# A two-helix minibinder against a Panacea domain protein

The target was a Panacea domain-containing protein from Coriobacteriales: MRAVDVANYLVERWGRYCPATIHKLNRLVYLVQAEAIATTGEPLFEDRIEAWQCGPVVPAVIHAFGEWGGTAITEPTEHVKVKPDAACLIDSVAEKYGPLSAFDLVSLVRRPGGAWARVYAPGREAEITFDAIKASAVVSADASRPEPFSATLDAVARNMPRALKMLETS

The starting binder was a 64-residue minibinder: PSREEMREEIKKELEENKKKLEERIEEFKKFKENGMKLTDKEFEKGMKEFGDALKDVKEALKKL

Modelled complex:
């Protein structure tokens, strides 16, 4: 299947639950490919993936959805029928990563030891190859779950009531 | 634990929160400055949430 088929499935099936700009959509499409390689050993699509400063980019998805600019994508470019195995894989990725913020996704896809980090060089849009993703998939399987940016806010939310209560008592 | 021990623990934890909030805010600024393709709304939301939290933590630390 094509990367744009994955993108259209995500928009049509998941767009109401996990609204995505073109950049978030691109990162989710990349994560679908990474999950496919990690779980099946085979890529779900053959489209080129590039290492840009902000993370992995699938140029085919950028070209297909570029008219949305910075707004959340609410309509697919076409309806896509997806085989049950591929749909299950895409749904798993959407459930796991769709609720994450754009910041959390950037941190995830740029993580040390990941495929992007292995390939990225300033001033180059080098391809993130199957081998780079496969090597990263092994590292990711051993790594702890990513810590969202919101974890800092959660820690403050735990500590502020304790501080305020301390200040209220004399 | 004594009241003074609780106060020092809370103060220490808030100092750690403050440091991390400052780091996250600098990361947000770097995302935008480095051409990160976030929407202006996503950037403004992140800066507001972290900025407000930092303000509150600083106020609490000042009074503790």
């Amino acid at each position: 299947m094509r990367a744009v088929d994955v993108a259209n499935y995500l928009v049509e099936r998941w767009g109401r639950y996990c609204p995505a700009t073109i950049h978030k959509l691109n990162r989710l499409v990349y994560l679908v490919q990474a999950e496919a390689i990690a779980t099946t050993g085979e890529p779900l699509f053959e489209d080129r993936i590039e290492a840009w400063q902000c993370g992995p980019v699938v140029p085919a998805v950028i070209h297909a959805f570029g008219e949305w600019g910075g707004t959340a994508i609410t309509e697919p470019t076409e309806h896509v029928k997806v085989k049950p195995d591929a749909a299950c894989l895409i749904d798993s990725v959407a459930e796991k990563y769709g609720p994450l913020s754009a910041f959390d996704l950037v941190s995830l896809v740029r993580r040390p030891g990941g495929a992007w980090a292995r390939v990225y060089a300033p001033g180059r849009e080098a391809e993130i190859t199957f081998d780079a993703i496969k090597a990263s998939a092994v590292v990711s399987a051993d790594a702890s779950r990513p810590e969202p940016f919101s974890a800092t806010l959660d820690a403050v939310a735990r500590n502020m009531p304790r501080a305020l209560k301390m200040l209220e008592t004399s | 634990p004594s009241r003074e021990e609780m106060r020092e623990e809370i103060k220490k934890e808030l100092e750690e929160n403050k440091k991390k909030l400052e780091e996250r805010i600098e990361e947000f600024k770097k995302f935008k400055e480095n051409g990160m393709k976030l929407t202006d709304k996503e950037f403004e939301k992140g800066m507001k949430e972290f900025g407000d939290a930092l303000k509150d933590v600083k106020e609490a630390l000042k009074k503790l």

The binder's two helices lay along a helical stretch of the target that presented Phe149, Thr152, Val156, Met160 and Met166, with the polar Asn159 and Arg162 among them. The loop joining the binder's helices reached a second patch, around the target's His23, Phe103 and Val106. All structures and binding outcomes here were computed, not measured.

Each mutant was made from the best binder so far, called the template, and compared with it.

## Along the target's helix

V57S made the binder bind worse in the prediction. In the binder's second helix, Val57 had rested against the target's Val156, and with serine there the complex could not be modelled reliably. Serine is smaller and polar, so it probably made a poor partner for that hydrophobic side chain.

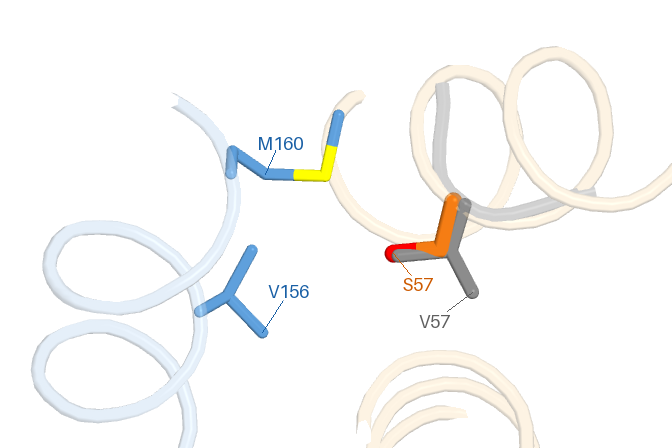
V57S near the target's Val156 and Met160, with the old side chain in gray, the new one in orange and target residues in blue. Throughout, dashed lines are the polar contacts of just the one model drawn; a bond that most other predictions lack is treated as absent in the text.

With E13D+L21H, the binder was predicted to bind less avidly. In its first helix, Glu13 had formed a salt bridge with the target's Arg162, while Leu21 had covered the target's Thr152 and Val156. The mutant had no dependable pose. A shorter acid or a polar ring in place of leucine could each have been responsible.

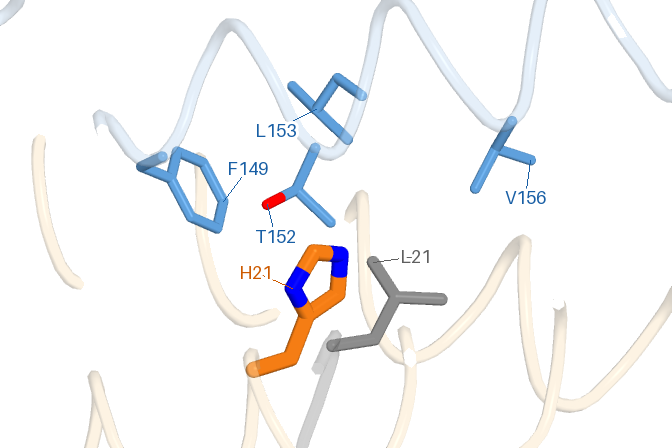
L21H beside the target's Phe149, Thr152, Leu153 and Val156.

The computed outcome for F31D+F50W, relative to the template, was a loss. The binder's Phe31 had touched the target's Phe103 and Phe149, and its Phe50 had met the target's Phe149, Thr152 and Leu153. No clear binding mode emerged. The pair put both a charge and a bulkier ring into a hydrophobic cluster, and either might have disrupted it.

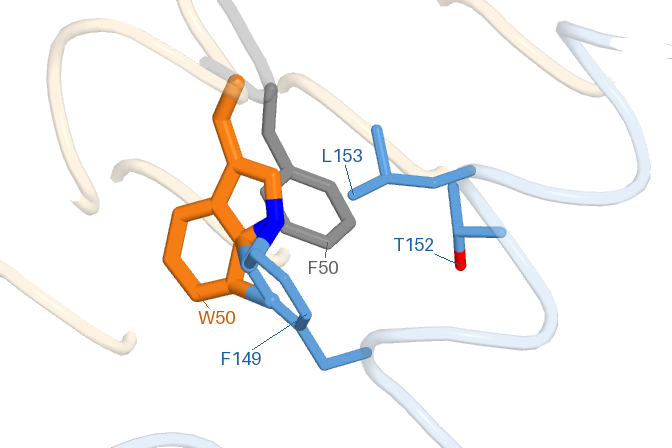
F50W next to the target's Phe149, Thr152 and Leu153.

All told, the R7K+L64A mutant was expected to bind more weakly. Arg7 and Leu64, from opposite ends of the binder chain, had converged on the target's Met166, with Leu64 also reaching the target's Leu167. The mutant's placement was uncertain, but smaller side chains may have left that greasy patch less covered.

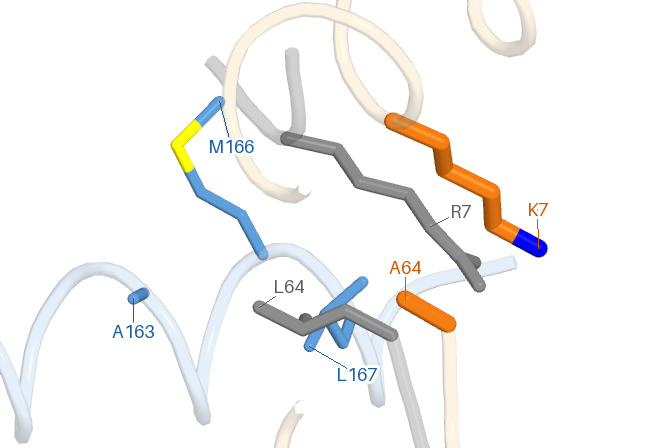
R7K and L64A around the target's Ala163, Met166 and Leu167.

The predicted effect of L21P+E49P was unfavorable. The binder's Leu21 had lain on the target's Thr152 and Val156, and its Glu49 on the target's Leu153. Proline lacks the backbone amide hydrogen that a helix relies on, so placing one in each helix plausibly explains why no convincing complex formed.

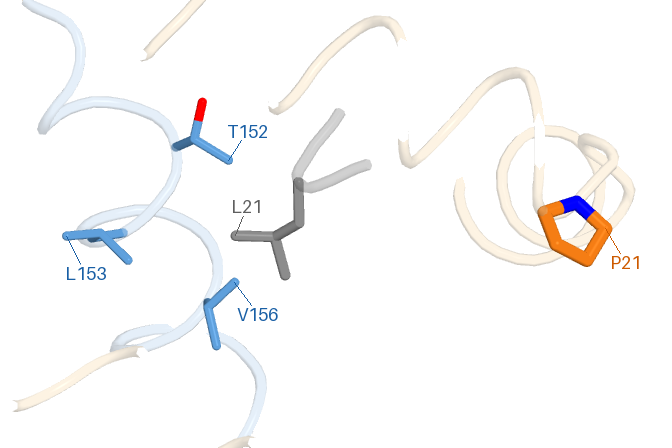
L21P, with the mutant laid onto the template's pose, near the target's Thr152, Leu153 and Val156.

## Opposite the target's Asn159

L14F made the modelled binding worse. Leu14, in the binder's first helix, had leaned on the target's Asn159, and the phenylalanine version could not be placed with confidence. The position stayed hydrophobic, so the size or rigidity of the ring was the likelier problem.

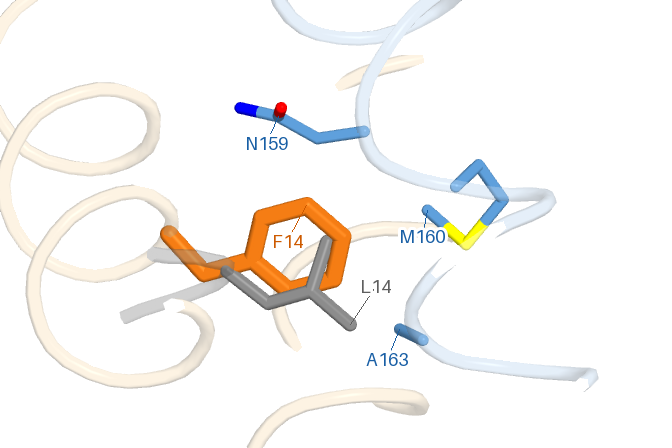
L14F facing the target's Asn159, Met160 and Ala163.

With L14M, the binder was predicted to bind much as before. Methionine kept the contact with the target's Asn159 and extended to its Met160 and Ala163. Elsewhere, the binder's Arg24 gained a hydrogen bond to the target's Thr152, while its Asn17 left the target's Ala155. A flexible chain apparently fitted where a ring had not, but the added contacts brought no advantage, and the template kept leucine.

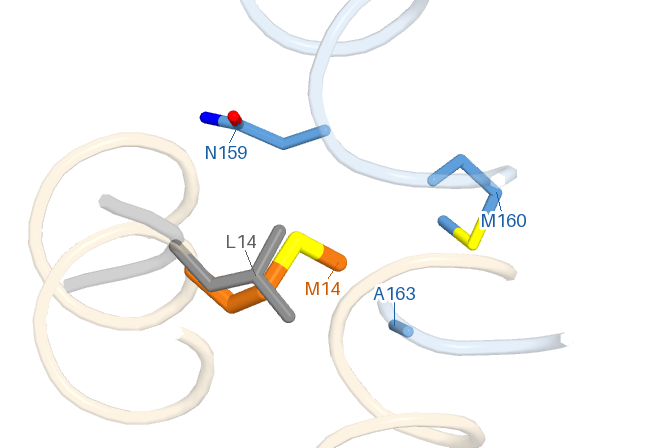
L14M facing the target's Asn159, Met160 and Ala163.

## Around the target's Phe103 and Phe149

The computed outcome for N34L+E49Q was a wash. At the end of the binder's first helix, Asn34 had only grazed the target's Gln53, and leucine did little more than brush the target's Gln53, Cys54 and Arg110. Glutamine at binder position 49 met the target's Leu153 as glutamate had, suggesting that this contact did not need the charge. Neither substitution was kept.

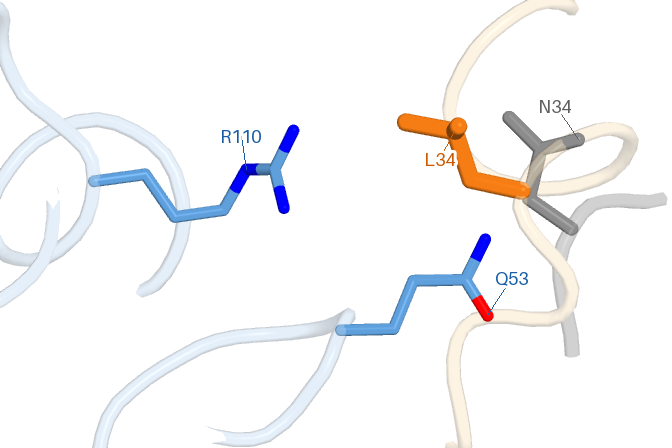
N34L near the target's Gln53 and Arg110.

Overall, the K30E+L38I mutant was predicted to bind far more strongly, and it became the template. In the binder's loop, Leu38 had touched the target's Phe103, whereas isoleucine touched Ala102 as well. Binder position 30 made no lasting target contact with either charge. The binder's Arg3 and Arg24 also gained hydrogen bonds, to the target's Ser170 and Thr152 respectively. A better-seated loop is a tempting explanation, but the charge reversal could have acted indirectly, and the two were not separated.

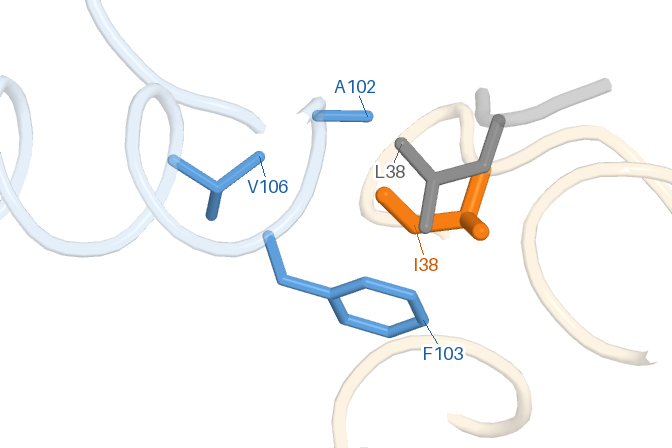
L38I against the target's Ala102, Phe103 and Val106.

E27Q had a favorable predicted effect and was carried forward. Both side chains, in the binder's first helix, lay against the target's Phe149, and a neutral amide may be easier than a carboxylate to hold beside an aromatic ring. The binder's Thr39 also picked up the target's Gly70, while its Arg3 lost the bond to the target's Ser170.

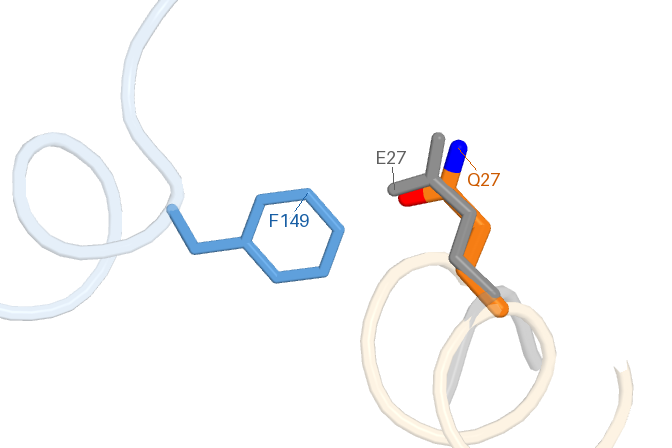
E27Q beside the target's Phe149.

F50V made the predicted binding far worse. From the binder's second helix, Phe50 had spanned the target's Phe149, Thr152 and Leu153, but valine reached only Phe149. The binder's Lys20, Leu21 and Gln27 each lost a contact nearby, as though the large ring had helped seat both helices. New contacts with the target's Gln53 and Thr21 did not compensate.

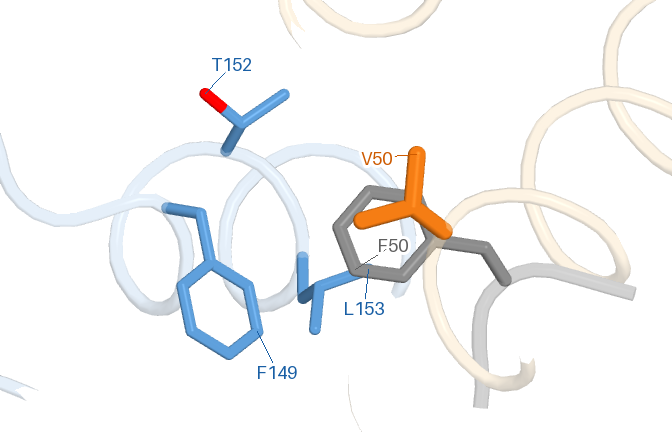
F50V opposite the target's Phe149, Thr152 and Leu153.

With R24V+N34H, the binder was expected to bind far less avidly. Its Arg24 had lain on the target's Phe149 while hydrogen bonding to the target's Thr152 and Glu147 backbone. The backbone of binder Asn34 had bonded to the target's Gln53. The mutant gave no trustworthy pose. Valine has neither arginine's reach nor its polar tip, though the histidine may also have contributed.

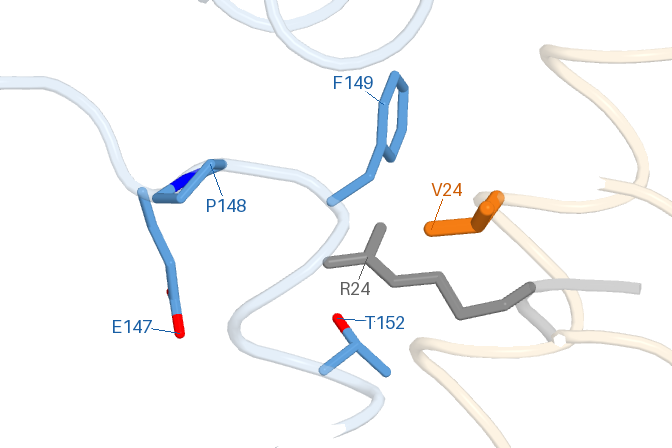
R24V near the target's Glu147, Pro148, Phe149 and Thr152.

Against the template, the computed outcome for E13D+F28I was a gain, and both substitutions were kept. The binder's Asp13 preserved the salt bridge to the target's Arg162, and its Ile28 touched the target's Phe103 and Phe149 as phenylalanine had. The binder's Arg24 added a hydrogen bond to the backbone of the target's Pro148. These contacts do not reveal which substitution helped. Since aspartate was acceptable here, L21H looks the likelier culprit in E13D+L21H, although the template differed.

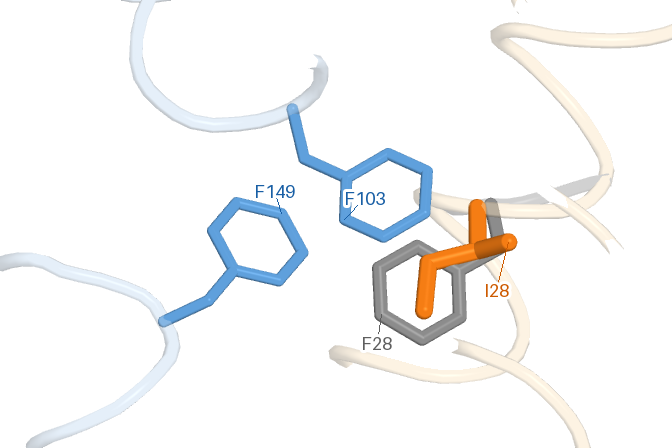
F28I beside the target's Phe103 and Phe149.

## The binder's connecting loop

Taken as a whole, the M36D+I38L mutant bound far more weakly in the model. In this template, the binder's Met36 lay among the target's Gln53, Cys54, Val106 and Arg110, with its backbone bonded to the target's Arg27. Aspartate traded all of these for the target's His23. Leucine at binder position 38 lost the target's Ala102, as did the binder's Glu42. A short, charged side chain probably could not fill methionine's place, but both substitutions cost contacts.

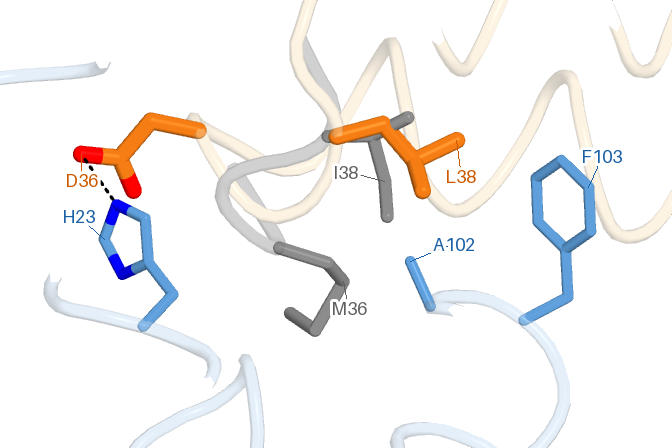
M36D and I38L, with the old binder laid onto the new pose, near the target's His23, Ala102 and Phe103.

The predicted effect of M36Y was unfavorable. Tyrosine retained most of methionine's partners and added a hydrogen bond to the target's Arg110, but no longer touched the target's Cys54. A flexible side chain may follow this surface better than a flat ring, even one offering an extra bond.

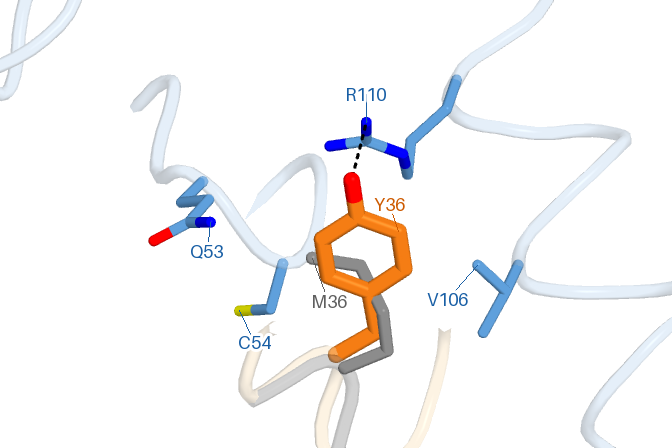
M36Y among the target's Gln53, Cys54, Val106 and Arg110.

## The face of the binder's first helix

I10E+Q27F made the computed binding far worse. The binder's Ile10 had nestled against the target's Arg162, Ala163 and Met166, and its Gln27 against the target's Phe149. The mutant's position on the target was unresolved. Burying glutamate may have cost more than the nearby arginine could repay, or the new ring may have crowded the target's Phe149.

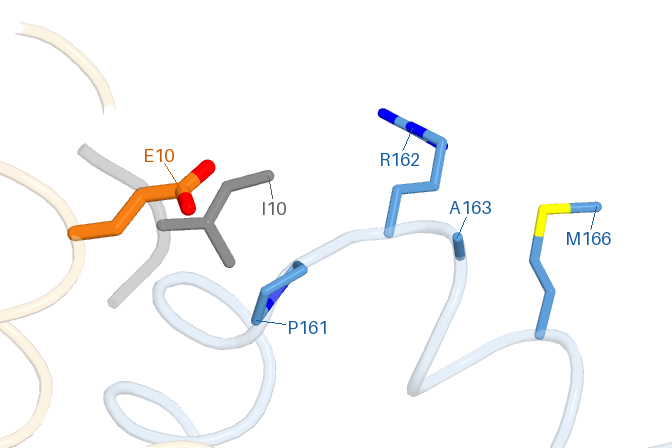
I10E near the target's Pro161, Arg162, Ala163 and Met166.

With K20M+I28V, the binder was predicted to bind much less tightly. Its Lys20 had rested on the target's Thr152, which methionine hardly reached. Valine at binder position 28 held the target's Phe103 but lost Phe149, and the binder's Phe50 slipped off the target's Thr152. Valine may be just too short to bridge the two target rings, though its share of the loss is unknown.

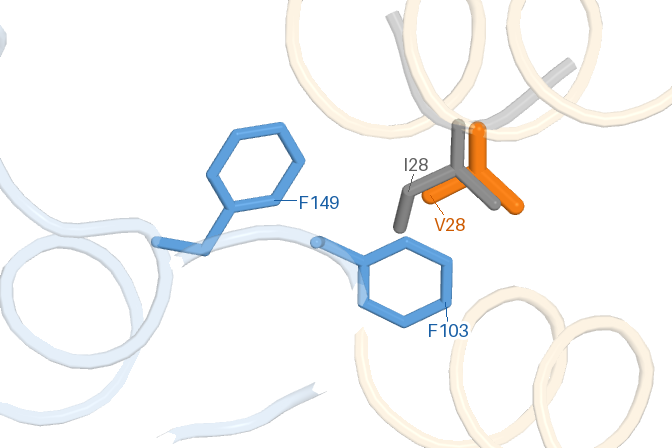
I28V beside the target's Phe103 and Phe149.

The modelled outcome for I28F+M36D was a large loss. Phenylalanine at binder position 28 still met the target's Phe103 and Phe149, but aspartate in the loop retained only the target's Cys54. The binder's Arg24 also lost its bonds to the backbone of the target's Glu147 and Pro148. Both mutants carrying M36D fared badly, which casts suspicion on it, yet each also reversed part of an earlier gain.

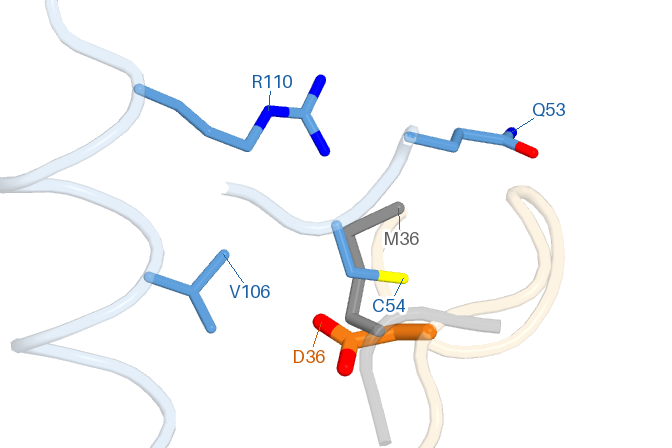
M36D among the target's Gln53, Cys54, Val106 and Arg110.

All told, the R24L mutant was predicted to bind far more weakly. Leucine still lay against the target's Pro148, Phe149 and Thr152, but could not reproduce arginine's hydrogen bonds to Thr152 and the Glu147 and Pro148 backbone. The binder's Phe50 also lost the target's Thr152. This single substitution suggests that hydrophobic contact alone was not enough at binder position 24.

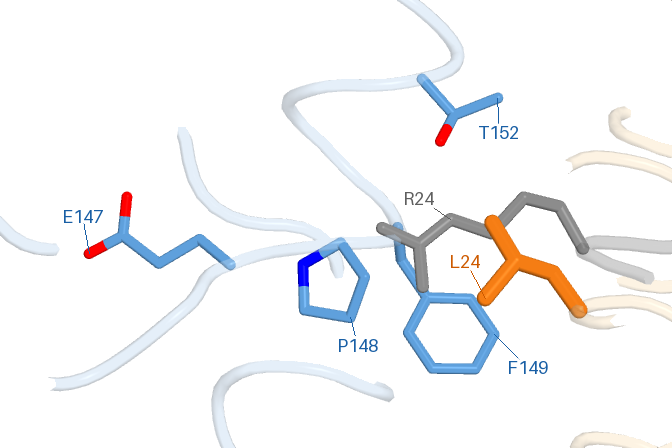
R24L near the target's Glu147, Pro148, Phe149 and Thr152.

## The whole interface

The best design carried E13D+E27Q+F28I+K30E+L38I. It had a confidently modelled interface and was predicted to bind far better than the starting binder.

Its sequence was: PSREEMREEIKKDLEENKKKLEERIEQIKEFKENGMKITDKEFEKGMKEFGDALKDVKEALKKL

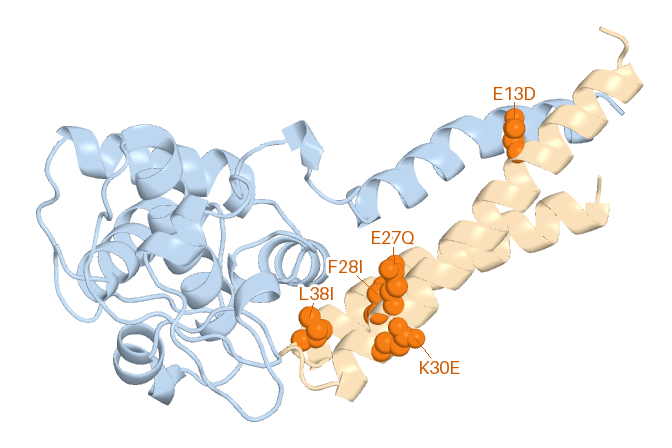
The final complex, with the target in pale blue, the binder in pale orange and side chains that differ from the start as orange spheres.

The predictions favored a close hydrophobic fit around the target's Phe103 and Phe149. On the binder, that meant phenylalanine at 50 and, in the best combination, isoleucines at 28 and 38, although each isoleucine arrived with another substitution. Beside this cluster, they favored neutral glutamine at binder position 27, flexible methionine at 36, and arginine at 24 to hydrogen bond with the target's backbone.

Along the target's helix, the favored binder kept aliphatic side chains at 10, 21, 57 and 64, leucine or methionine at 14, and an acid at 13 facing the target's Arg162.

Single substitutions in the binder argued against shrinking Phe50, removing the polar tip of Arg24, making Val57 small and polar, or placing a ring at 14 or 36. Less directly, the paired ones argued against helical prolines, valine at 28, and acids at the hydrophobic positions 10, 31 and 36.